User: The target is a bacterial malectin domain-containing protein: MPNYLASVAASTAVVGADLFDGQVWARSPMNRALDGVACKGSAAAGDTQIEVYIDEVRVGDFYNNNTGFPNVDDLLPLERLGIPAGAQLRAIVRDAAATNPINVMVALEDV

The starting design is a 67-residue minibinder: SPEFKGLGKKARKEMLRVLPKVPKKDRKLFKKALNADPKKTKVFLSENLGFVLVKTNGRTYRFELEN

In silico complex, binder last:
Amino acid sequence: MPNYLASVAASTAVVGADLFDGQVWARSPMNRALDGVACKGSAAAGDTQIEVYIDEVRVGDFYNNNTGFPNVDDLLPLERLGIPAGAQLRAIVRDAAATNPINVMVALEDV
Amino acid sequence: SPEFKGLGKKARKEMLRVLPKVPKKDRKLFKKALNADPKKTKVFLSENLGFVLVKTNGRTYRFELEN
């Protein structure tokens, strides 16, 4: 199961940015599933908020639980949330603290 | 958070906002999740798709949201 990491430096200026912008895996000609998400960010759990979009549809939000880098055990399983072929996956920083980088991992599976 | 035992402030706020949409039979467990250890608890909230996922201590709980 491939896992992909996207990171942004600590800054409140990143609010509104798409963490997945420019990532070759953000869009695929294959049908895919979003199998899991994880976020590490601020030291206070829940202070970093990430919005997930598939094209124009907001499919959900998730939050950090600690600082550092996510590993596979950090993934919250999403029961194979479908991503149509050609659709853009985006991860918008909706809220962030300035003190720690934001590190997001997603598990993506070709269907 | 050091001030509260439970989910971090922002995640807690959003779960409380959607609590009225949680079926009555599930609200007790949902409220218990609000007080789970914030460093061991992960939340995915989808109002558009109508569910909340909470992972705590290796277990994942799914709550369906009513319109």

How does it sit?

Expert: The binder's first strand runs along target V59 to D61, with binder F44 among target V37, V59, F62, L76 and L78. Its other strands cover the target's L75 to E79 loop, and its helix reaches target Y63 and D95. All structures and outcomes here are computed, not measured.

User: Binder G8, in a loop, grazes target A45 and G46. What does G8Q do?

Expert: Predicted affinity is essentially unchanged. Glutamine only brushes target N64 and N65, apparently gaining little.

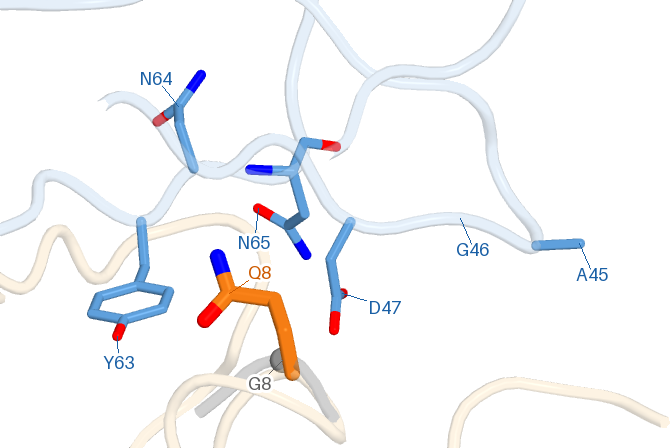
G8Q near target A45, G46, N64 and N65, with the old side chain gray, the new one orange and target residues blue. Dashes in these pictures mark polar contacts in a single prediction; the text follows the consensus of the predictions, so the two can differ.

User: Binder S46 hydrogen-bonds to target V59's backbone, and T60 rests on target P77. What about S46Y with T60W?

Expert: This variant is expected to be a far weaker binder, and has no reliable pose. Either large ring might crowd the interface.

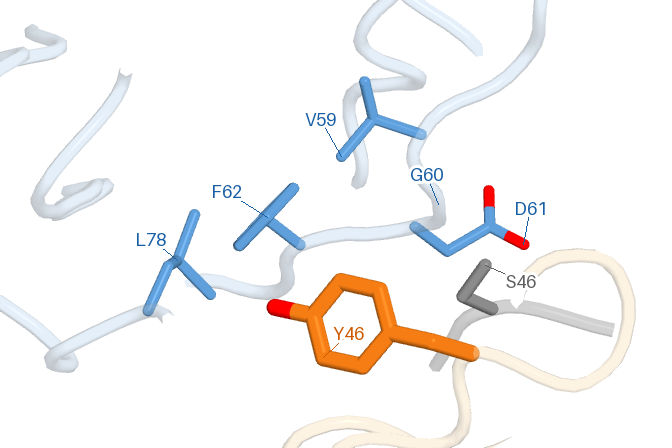
S46Y beside target V59, G60 and L78.

User: Binder K42 touches target N65, D74 and L76, F44 fills its hydrophobic patch, and L49 meets target V59 and L81. And K42D, F44P and L49N together?

Expert: Predicted affinity decreases sharply, leaving the placement uncertain. Proline may disrupt the strand, and aspartate may repel target D74, but neither is isolated.

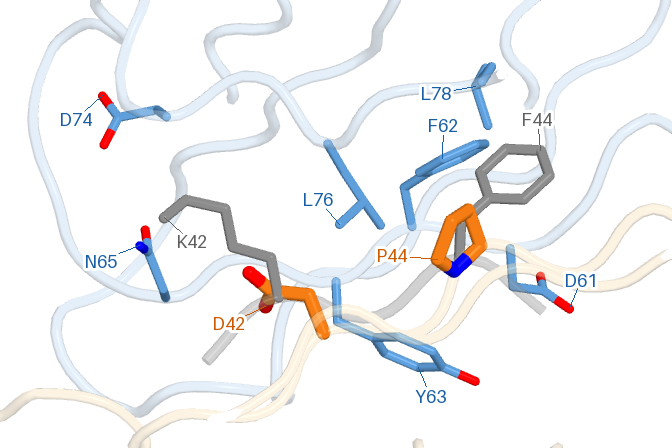
F44P and K42D near target F62, D74 and L76.

User: What if S46E alone replaces the serine bonded to target V59?

Expert: The modelled interaction gets much weaker, with no dependable pose. Glutamate may fit poorly against the backbone, close to acidic target D61.

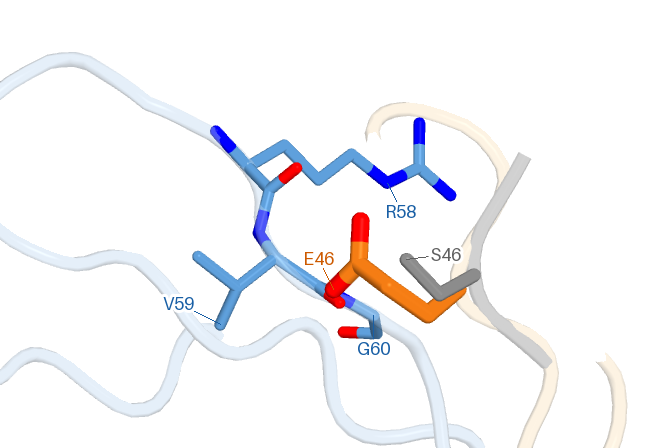
S46E, laid onto the earlier pose, near target R58, V59 and G60.

User: Does F44W alter things at the patch around target F62 and L76?

Expert: Predicted affinity holds about steady. Tryptophan keeps most contacts, reaching target V52 while leaving D61, so a larger ring seems to fit without benefit.

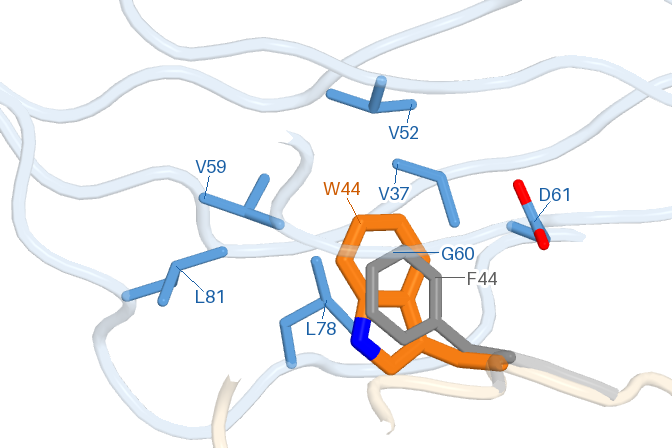
F44W among target V37, V52, V59 and L78.

User: Binder F44 occupies that patch, L45 pairs with target D61's backbone, and L53 covers target L76 and L78. How do F44N, L45F and L53I fare?

Expert: The modelled interaction gets weaker. Asparagine bonds to target D61's backbone but keeps only F62 from the patch. Phenylalanine adds target Y63, and isoleucine trades L78 for P77. Lost hydrophobic burial may outweigh the gains.

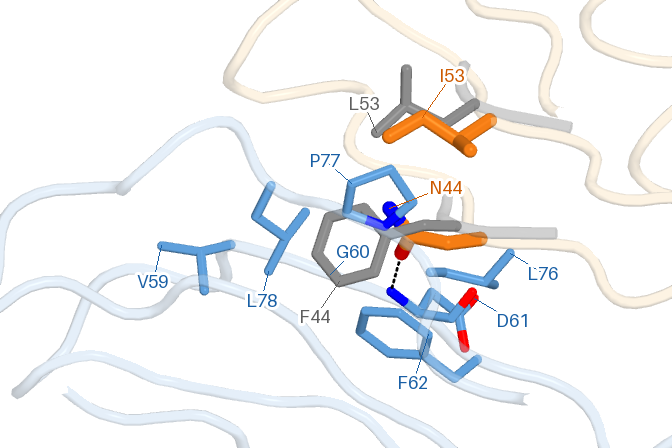
F44N and L53I near target D61, F62, L76 and P77.

User: What about S46F, again replacing the serine bonded to target V59?

Expert: A much weaker binder is expected, and no pose is trustworthy. A rigid ring may be too bulky here.

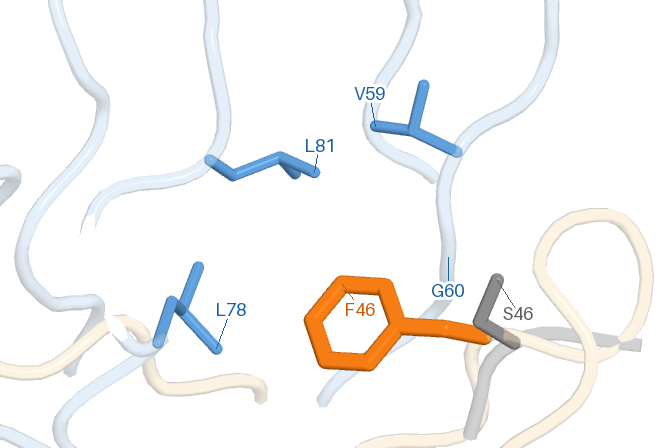
S46F, laid onto the earlier pose, near target V59, L78 and L81.

User: Binder P38 skims target A45 and N65, while N48 bonds to target R58's backbone. What follows from P38L with N48G?

Expert: Predicted affinity decreases. Leucine remains peripheral and glycine makes no lasting contact, so the missing hydrogen bond or looser loops could be responsible.

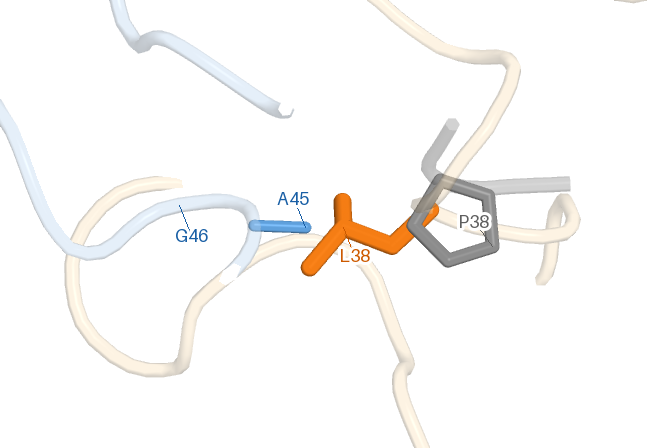
P38L near target A45 and G46.

User: Binder V43, on the first strand, lightly touches target D61, F62, Y63 and L76. And V43I?

Expert: The modelled interaction gets stronger, making this the best design so far. Isoleucine, which suits strands, lies against target Y63. Binder G8, K9 and A11 gain backbone bonds with target A45, D47 and G46, although some contacts with V59 and N65 go. The extra methyl group probably improves the seating.

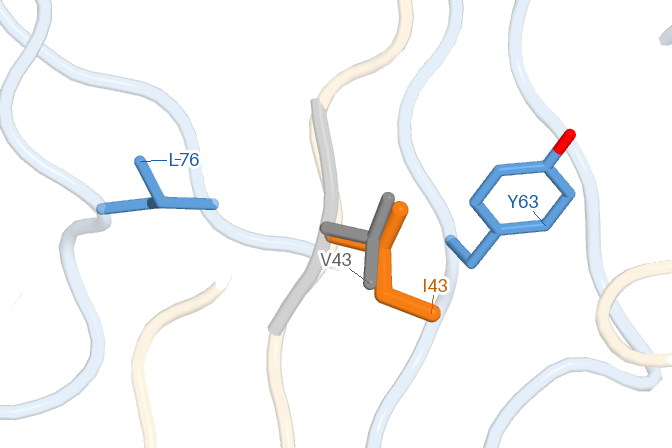
V43I beside target Y63 and L76.

User: With I43 kept, binder F44 contacts target G60 to F62, L76 and L78. What does F44H do?

Expert: Predicted affinity decreases steeply. Histidine bonds to target D61's backbone and touches V59 but leaves L78. Binder L53 also loses L78, and binder R62 its salt bridge to target E79. The smaller, polar ring may support this side less well.

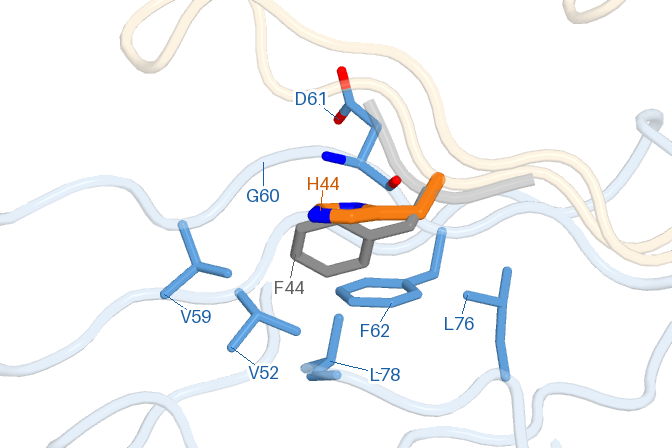
F44H among target V59, D61, F62 and L78.

User: Binder K42 lies against target N65, D74 and L76, S46 bonds to target V59, and L49 touches target L81. What about K42E, S46M and L49D?

Expert: The modelled interaction stays about as strong, so these are not kept. Glutamate turns to target F62 and N64, methionine and aspartate barely engage, and new bonds form to target D47, N65 and R94. Serine is thus replaceable in this combination, perhaps because methionine is flexible and uncharged.

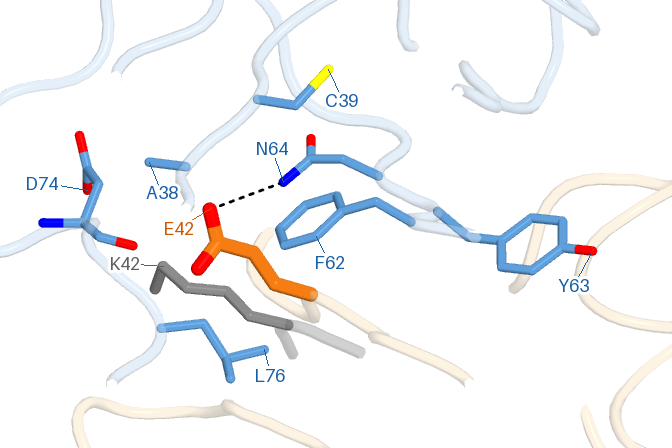
K42E near target F62, N64 and D74.

User: Binder G8 pairs with target A45's backbone, helical E14 grazes target Y63, and F44 sits on the patch. How do G8A, E14K and F44H do together?

Expert: This is expected to be a stronger binder and becomes the best design so far. Alanine keeps the backbone bond and nestles against target G46 and D47, while binder L7 and K39 gain target A45 and N66. Lysine barely reaches Y63 but may suit the acidic surface. Histidine again bonds to target D61's backbone. Since it alone lowers predicted affinity, its companions presumably compensate, though their shares are unknown.

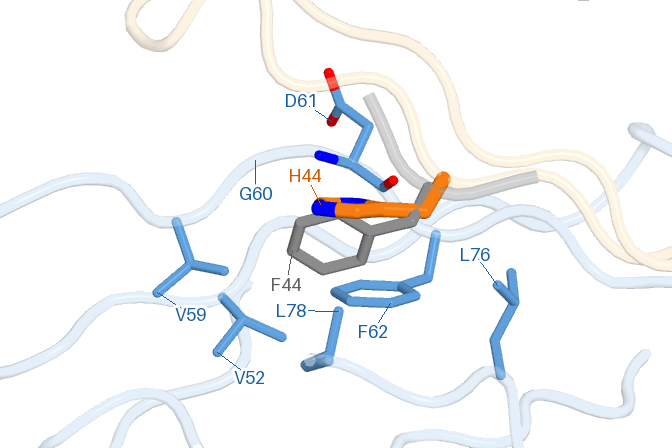
F44H near target V59, G60, D61 and F62.

User: Building on that, what about P2N, where the binder's proline has no lasting target contact?

Expert: Predicted affinity hardly moves. Asparagine stays clear of the target too.

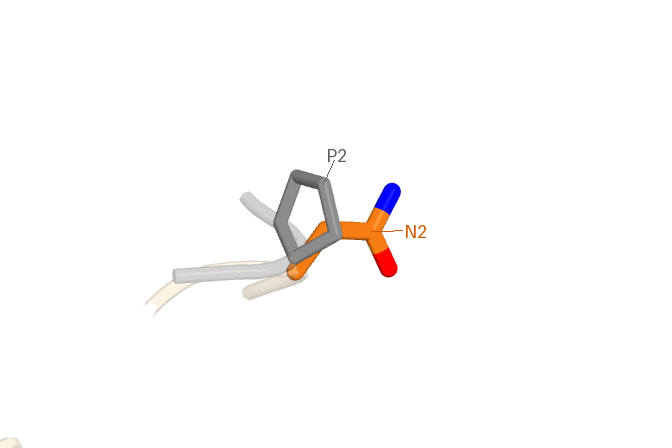
P2N, with no target residue close enough to draw.

User: Binder K14 grazes target Y63, L45 pairs with target D61, and L53 rests on target L76. What of K14Q, L45M and L53D?

Expert: The modelled interaction gets far weaker. Glutamine stays marginal, and methionine keeps the pairing and adds target Y63. Aspartate barely meets target L76, and binder H44 loses target V59 and D61. A charge beside the hydrophobic loop is a plausible cause.

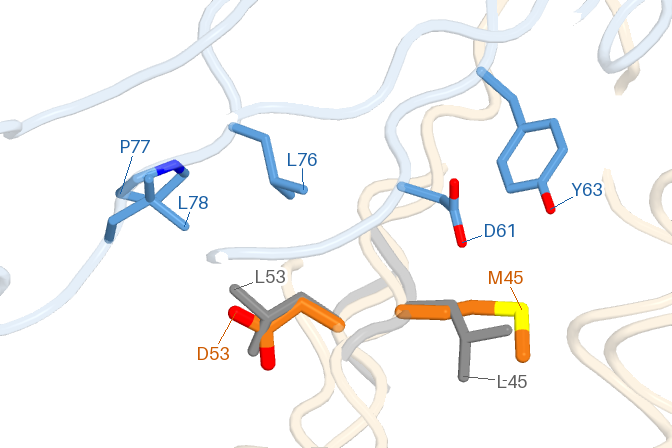
L45M and L53D near target D61, Y63 and L76.

User: Binder L45 pairs with target D61, while F51, on the second strand, has no persistent contact. And L45Y with F51Y?

Expert: Predicted affinity increases, and this is now the best design so far. Y45 keeps the backbone bond, Y51 skims target V59, L78 and L81, and binder L53 eases off target L76. These contacts don't explain the gain.

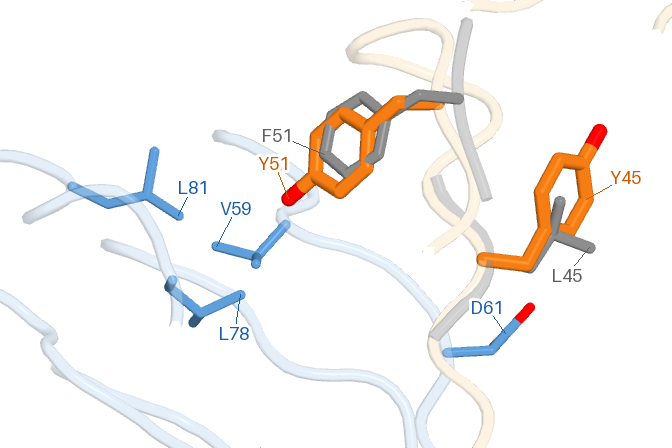
L45Y and F51Y near target V59, D61, L78 and L81.

User: With both tyrosines kept, binder K10 touches target D95, and K55 bonds to the backbone of target D73 and L75 while lying on L76. What do K10D and K55V do?

Expert: A weaker binder is expected. Aspartate puts a like charge beside target D95. Valine keeps only L76, and binder K42 takes over the backbone bonds, giving up its salt bridge to target D74. Repulsion may contribute.

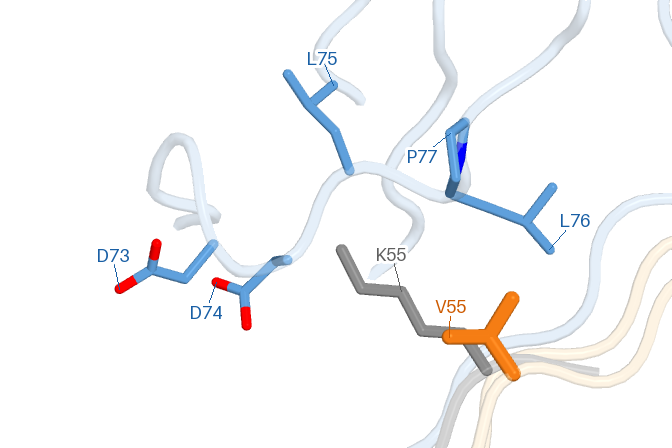
K55V near target D73, L75 and L76.

User: And K55W alone, replacing that lysine at target D73, L75 and L76?

Expert: The modelled interaction is about equally strong. Tryptophan covers target L76 and P77, and binder K42 again takes over the bonds. That suggests the preceding loss comes from D10 or valine's smaller surface.

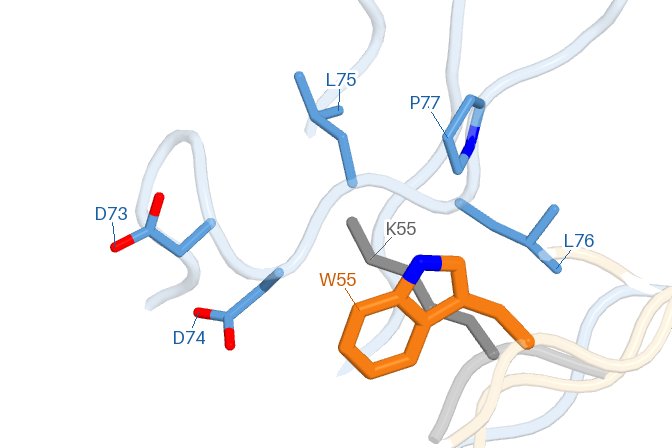
K55W beside target L76 and P77.

User: Binder L7 touches target A45, E47 grazes target R58, and L53 skims target L76 to L78. What about L7F, E47T and L53K?

Expert: Predicted affinity decreases greatly. Phenylalanine keeps target A45, threonine bonds to R58, and lysine bonds to P77's backbone and pairs with E79. Binder A8 loses target G46, and K42 loses N65. The contacts don't readily explain so large a drop, though burying lysine's charge could be costly.

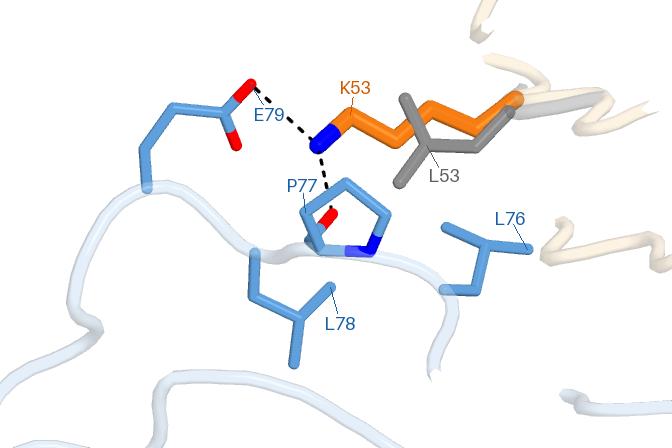
L53K near target L76, P77 and E79.

User: Which design is best overall?

Expert: The one carrying G8A, E14K, V43I, F44H, L45Y and F51Y: SPEFKGLAKKARKKMLRVLPKVPKKDRKLFKKALNADPKKTKIHYSENLGYVLVKTNGRTYRFELEN

Its interface is confidently modelled, and it is expected to be a far stronger binder than the start.

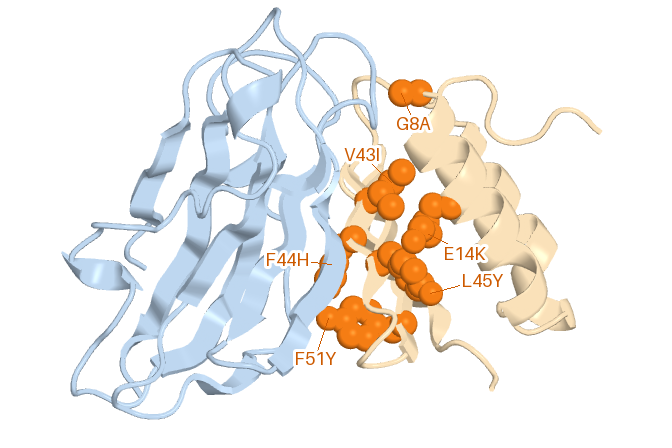
The final complex, with the target pale blue, the binder pale orange and changed side chains as orange spheres.

User: What does this target want from a binder?

Expert: The predictions favor a strand paired with target D61 and Y63, with isoleucine at binder position 43 against Y63. Position 44 suits a ring over target F62: phenylalanine or tryptophan, or histidine when accompanied by A8 and K14. Small A8 fits the target's A45 to D47 loop, and tyrosines at 45 and 51 help as a pair.

They also favor keeping binder S46 and N48 against the target backbone, lysines at 10 and 42 near target acids, and lysine or tryptophan at 55 over target L76. Avoid rings or glutamate at 46. On less direct evidence from combined changes, avoid proline at 44, acid at 10 and either charge at 53.